User: The target is a histidine phosphatase superfamily protein (Branch 1) from Flavobacteriaceae.

Target sequence: MLRHLIILCIACFSINVMSQIQNTDNITTYYFIRHAEKDRSNPSEKNPHLTAVGHQRAADWNDILQHITFDAVYATDYHRTKETAQPVAEKNNLQLTIYNTKAYYNEAFKLATQGKTVLVVGHSNTTPEFVNAVIGRNKYGPIDDANNGNLYIVTISDAFTNATLLTIN

Starting nanobody, numbered sequentially along the chain: QVKLEESGGGLVQAGRSLRLSCAASEHLSSFKGMGWFRQAPGKERESVAVIFIGSGYTSYADSVKGRFTISRDNAKKTLYLQMNSLKPEDTAVYYCAARTRYFAGFDSWGQGTQVTVSS

Model: All structures and binding outcomes here are predictions, with no experimental measurements behind them.

User: The first trial makes the binder mutations S55→T/Y102→A. What happens?

Model: S55 in CDR2 hydrogen-bonds to target D63 through both backbone and side chain, while Y102 in CDR3 rests against target D60, D63 and I64. The double mutant ranks far lower than the starting design, which remains the current lead. It has no reliable modelled pose. Losing the aromatic ring could remove important packing, but this trial cannot separate the two mutations.

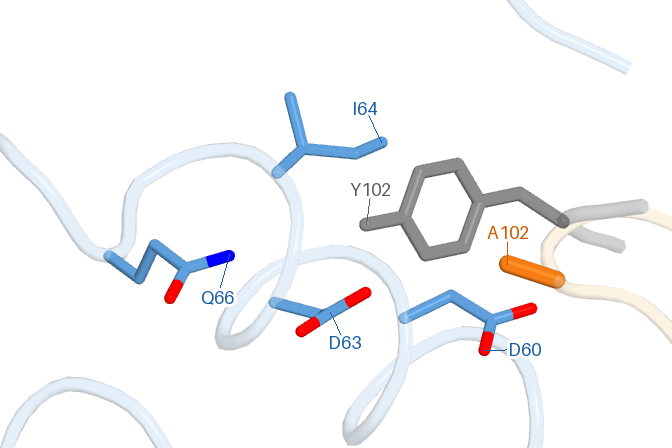
Binder Y102→A beside target D60, D63, I64 and Q66, with the old side chain gray, the new one orange and target residues blue. Here and below, any dashes link polar atoms that lie close in one sampled model; some don't hold up in repeat predictions, and the text doesn't count them.

User: What about F106→Y in the binder's CDR3?

Model: F106 only grazes target Q56. The variant is a better predicted binder and becomes the current lead. Y106 makes the same marginal contact, so the contacts don't explain the gain. Tyrosine keeps the ring and adds a hydroxyl, which may suit a polar interface edge.

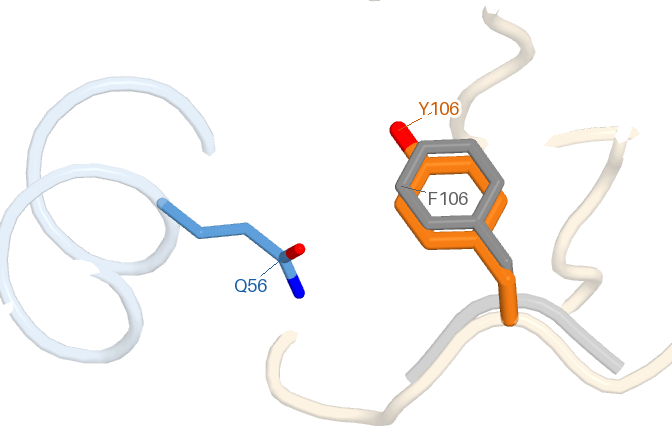
Binder F106→Y is shown with target Q56.

User: With Y106 in place, how does Y57→N/Y102→F fare?

Model: Binder Y57 in CDR2 lies against target A59, and binder Y102 covers target D60, D63 and I64. The calculation strongly disfavors this pair and yields no dependable placement. Asparagine removes the ring at 57, and phenylalanine removes the hydroxyl at 102; either loss could be responsible.

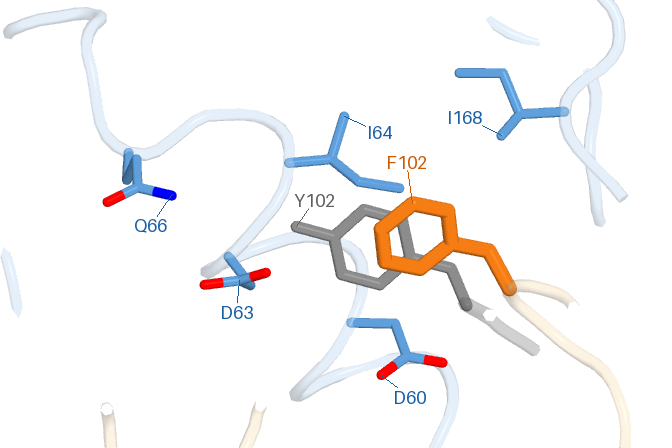
Binder Y102→F appears with target D60, D63, I64, Q66 and I168.

User: What does R99→N do to the binder?

Model: R99 in CDR3 forms a salt bridge with target D60 and leans on target Q56. The mutant is a much poorer predicted binder than the current lead, with no trustworthy pose. Asparagine is short and neutral, so it probably cannot replace either arginine's reach or its attraction to the carboxylate.

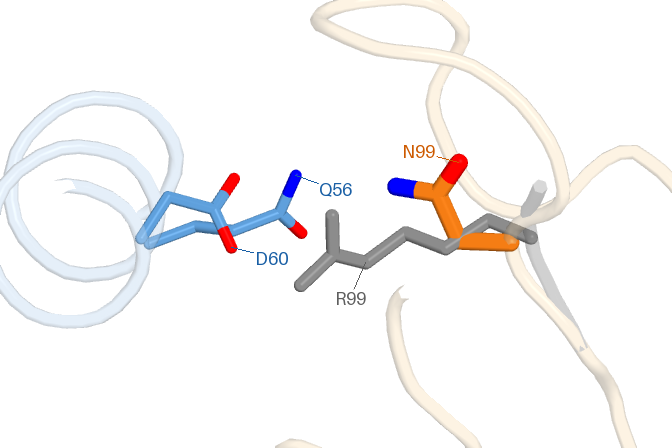
Binder R99→N, superimposed on the earlier design's pose, is drawn with target Q56 and D60.

User: And F52→I/Y57→S, both in CDR2?

Model: F52 spans target Q56, A59 and D60, and binder Y57 also touches that alanine. The modelled interface deteriorates sharply. I52 contacts target A59 and D63, while S57 has no consistent partner. Binder Y102 gains a hydrogen bond to target D63, but the binder's G54 backbone and S55 side chain lose theirs. Replacing both rings may shift how CDR2 sits, though neither mutation can be blamed individually.

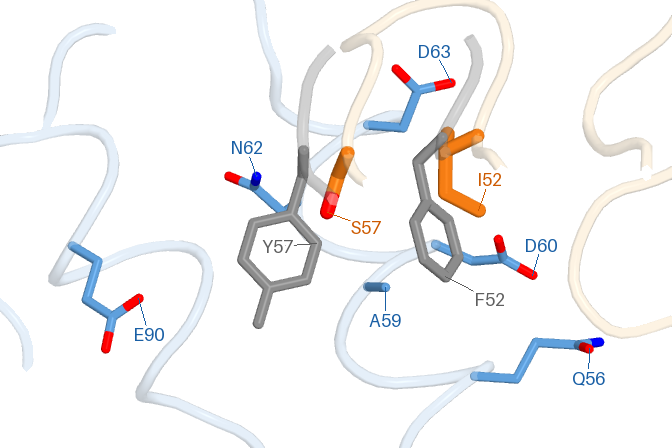
Binder F52→I/Y57→S is shown among target Q56, A59, D60, N62, D63 and E90.

User: How does the binder respond to F52→H/S55→A?

Model: In the current lead, F52 sits against target Q56, A59 and D60, and S55 hydrogen-bonds to target D63. This variant underperforms by a wide margin in silico. H52 hydrogen-bonds to target D60 and the A59 backbone, and touches D63. However, A55 merely brushes target N62, and binder positions 54 and 55 lose their bonds to target D63, although Y102 gains one. The new bonds apparently do not make up for the loop's lost hold on that aspartate.

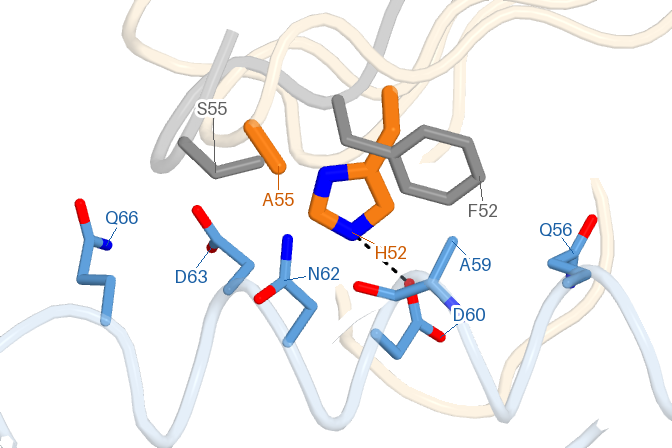
Binder F52→H/S55→A appears with target Q56, A59, D60, N62, D63 and Q66.

User: What comes of Y102→D/Y106→V in CDR3?

Model: Y102 lies over target D60, D63 and I64, while Y106 just reaches target Q56. The pair ranks far below the current lead, and its binding geometry is uncertain. An aspartate facing two target aspartates would plausibly be repelled, but losing the ring at 106 may also contribute.

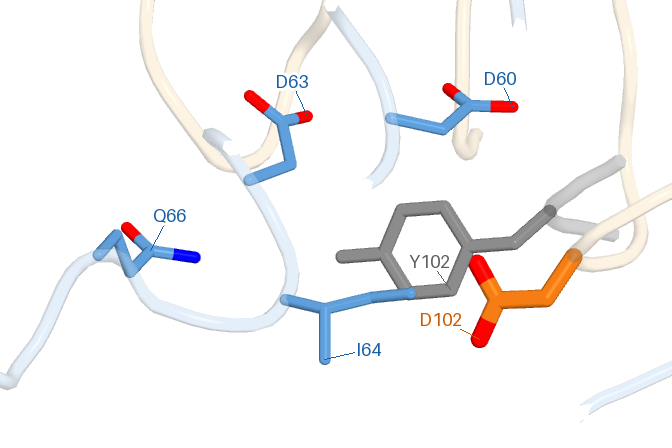
Binder Y102→D, overlaid on the earlier design's pose, is shown with target D60, D63, I64 and Q66.

User: What if the only binder mutation is Y106→T?

Model: Y106 has just that glancing contact with target Q56. Threonine is heavily disfavored by the calculation. It makes no lasting target contact, and other binder residues rearrange: F52 trades target Q56 for D63, Y57 leaves target A59, and G54 loses its bond to target D63 as Y102 gains one. Since phenylalanine and tyrosine are both tolerated at 106, a ring there may support the binder's loop geometry.

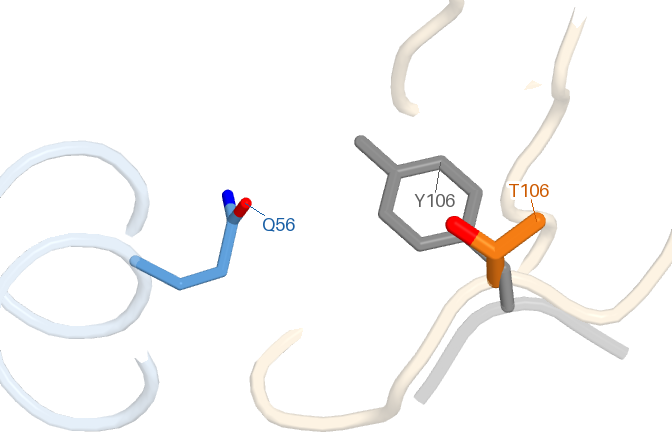
Binder Y106→T is drawn with target Q56.

User: How does the binder's S55→T do on its own?

Model: S55 bonds to target D63 through its backbone and hydroxyl. The modelled interface improves, so T55 joins Y106 in the current lead. Threonine keeps those bonds and adds packing against target N62 and D63, probably helped by its extra methyl group. This points to Y102→A as the likely problem in the first trial, although that design still had F106.

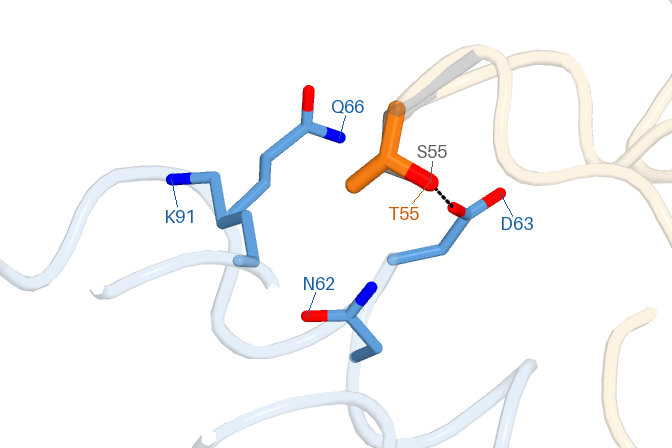
Binder S55→T appears beside target N62, D63, Q66 and K91.

User: What is the effect of F52→D in CDR2?

Model: The F52 ring contacts target Q56, A59 and D60. Aspartate gives a far poorer predicted binder, for which no convincing pose emerges. It removes the ring and would put negative charge near target D60 and D63, making repulsion a likely cause.

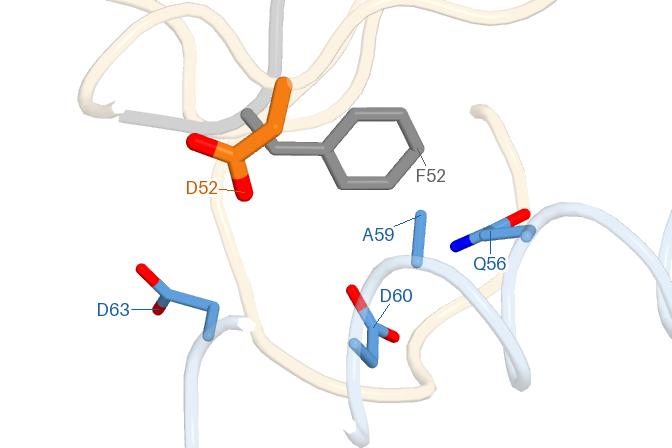
Binder F52→D is shown with target Q56, A59, D60 and D63.

User: And the binder mutations K32→H/A104→D?

Model: K32 in CDR1 lightly touches target D63, and A104 in CDR3 hydrogen-bonds through its backbone to target Q56. Together the mutations rank much lower, leaving no reliable contacts to inspect. Both shift the binder's charge in the negative direction, which may suit this acidic patch poorly. Aspartate could also crowd the space around 104, but the separate effects are unknown.

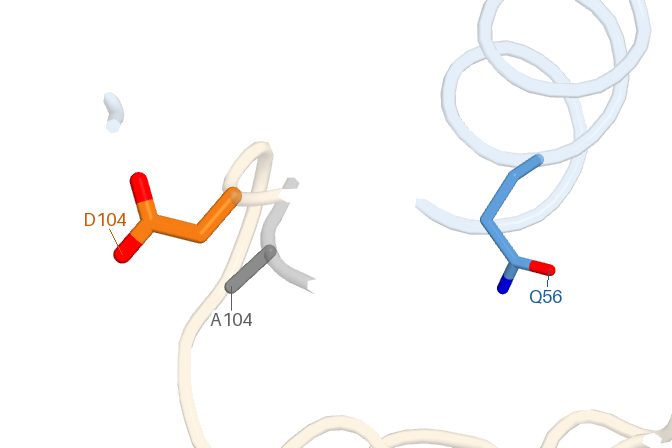
Binder A104→D is pictured with target Q56.

User: How does R99→Y in CDR3 compare with the current lead?

Model: R99 lies along target Q56 and pairs with the charge of target D60. Tyrosine greatly underperforms in silico, and the binder cannot be placed with confidence. With both a small and a large neutral replacement disfavored, arginine's positive charge seems to matter more than bulk alone.

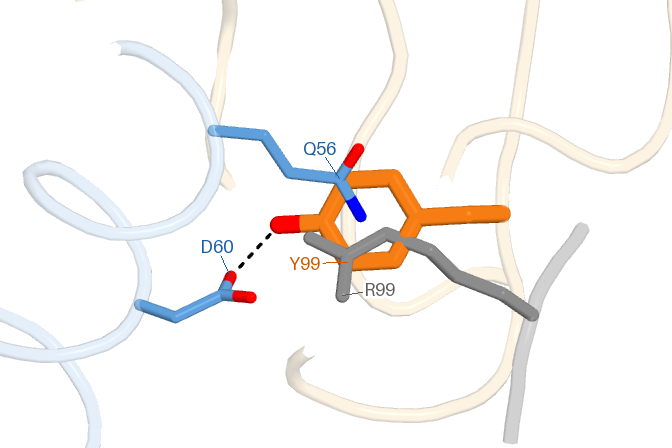
Binder R99→Y appears with target Q56 and D60.

User: What happens with L28→I/F52→N in the binder?

Model: L28 in CDR1 has no persistent target contact, while F52 rests on target Q56, A59 and D60. The calculation favors this pair, and both mutations enter the current lead. I28 still has no steady partner. N52 touches target A59 and D63 and hydrogen-bonds to target D60, D63 and the A59 backbone. Binder T55 now reaches target Q66, binder Y57 meets target P87, and binder Y102 bonds to target D63. A compact, neutral amide plausibly fits beside the aspartates without displacing its neighbors, although a contribution from I28 cannot be excluded.

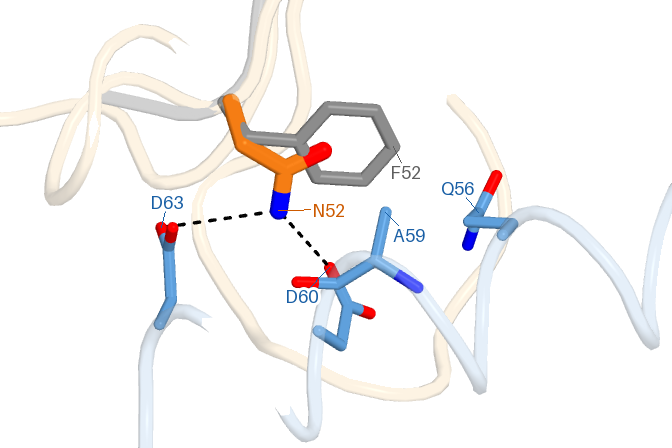
Binder F52→N is drawn among target Q56, A59, D60 and D63.

User: From that design, what does T55→N do?

Model: Binder T55 contacts target N62, D63, Q66 and K91, with backbone and side-chain bonds to D63. The modelled interface deteriorates markedly. N55 bonds to the backbone of target A59 instead, while binder N52 loses its packing against target D63 and binder G54 loses its bond to it. Elsewhere, binder S59 meets target H55, and binder R99 and Y106 bond to target Q56. This suggests a shifted pose whose new contacts are a poor exchange for the old ones.

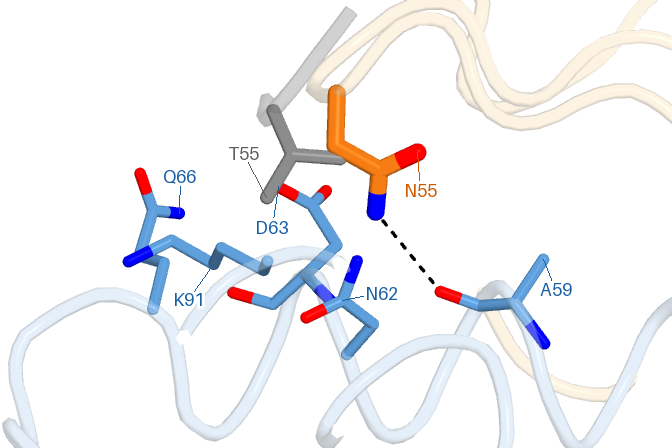
Binder T55→N is shown with target A59, N62, D63, Q66 and K91.

User: What about F103→K in CDR3?

Model: F103 nestles among target R57, D60, W61, I64, I168 and N169, and its backbone bonds to target D60. Lysine ranks far lower and yields no well-defined pose. Despite the nearby acid, the tryptophan and isoleucines make this spot substantially hydrophobic, so a flexible, charged chain is probably a poor substitute for the ring.

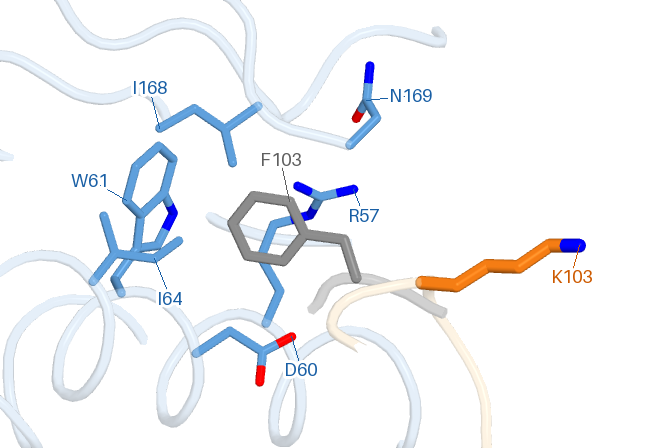
Binder F103→K appears amid target R57, D60, W61, I64, I168 and N169.

User: How does the binder fare with N52→I?

Model: N52 hydrogen-bonds to target D60, D63 and the A59 backbone. The mutant is a much poorer predicted binder. I52 still touches target A59 and D63, but its side chain cannot form hydrogen bonds. The binder's G54 backbone and T55 side chain also lose their bonds to target D63, and T55 leaves target N62. Isoleucine is roughly asparagine's size, so the amide's polarity and shape likely sustain this network.

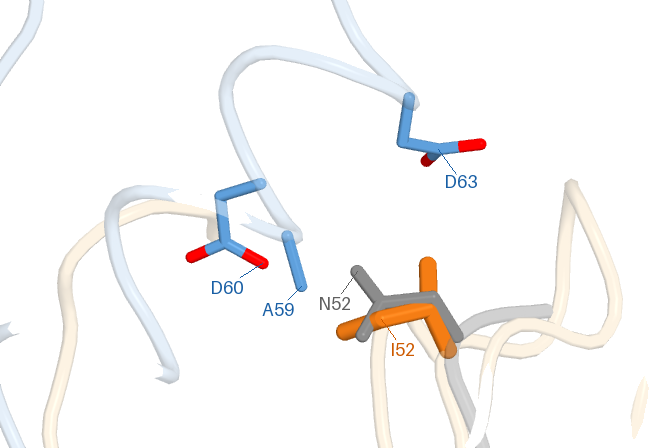
Binder N52→I is pictured with target A59, D60 and D63.

User: Which design ranks highest overall?

Model: The one carrying L28→I/F52→N/S55→T/F106→Y, which far outperforms the starting nanobody in silico and has a confidently predicted interface.

Its sequence: QVKLEESGGGLVQAGRSLRLSCAASEHISSFKGMGWFRQAPGKERESVAVINIGTGYTSYADSVKGRFTISRDNAKKTLYLQMNSLKPEDTAVYYCAARTRYFAGYDSWGQGTQVTVSS

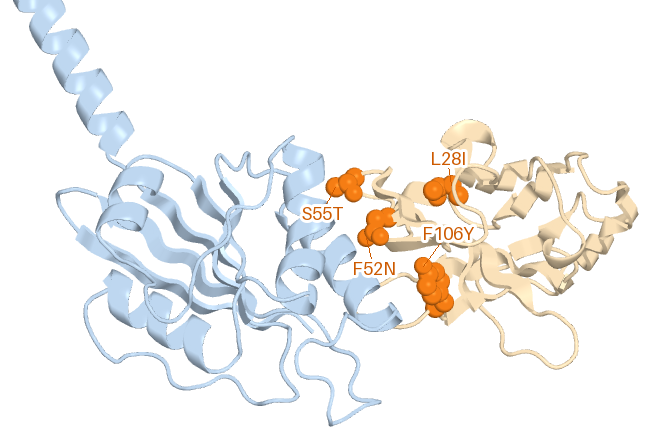
The whole final complex, with the target pale blue, the binder pale orange and side chains that differ from the start as orange spheres.

User: What does this target want from a binder?

Model: The predictions favor a binder organized around target D60 and D63, on a mostly helical surface. In CDR2, they favor a neutral amide at 52, threonine at 55 and a G54 backbone bonded to target D63. That backbone bond disappears in every disfavored variant with an interpretable pose. Binder Y57 adds contact with target A59 and P87.

In CDR3, they favor arginine at 99 for target D60, phenylalanine at 103 against target W61, I64 and I168, and an aromatic ring at 106, preferably tyrosine. Binder Y102 covers the target aspartates, and the A104 backbone bonds to target Q56, though the evidence for these two and Y57 comes only from paired mutations.

The predictions argue against adding acidic side chains near the target aspartates, neutralizing binder position 99, putting lysine at 103, or dropping the ring at 106 just because it makes little contact. New hydrogen bonds appear to help only when CDR2 keeps its hold on target D63.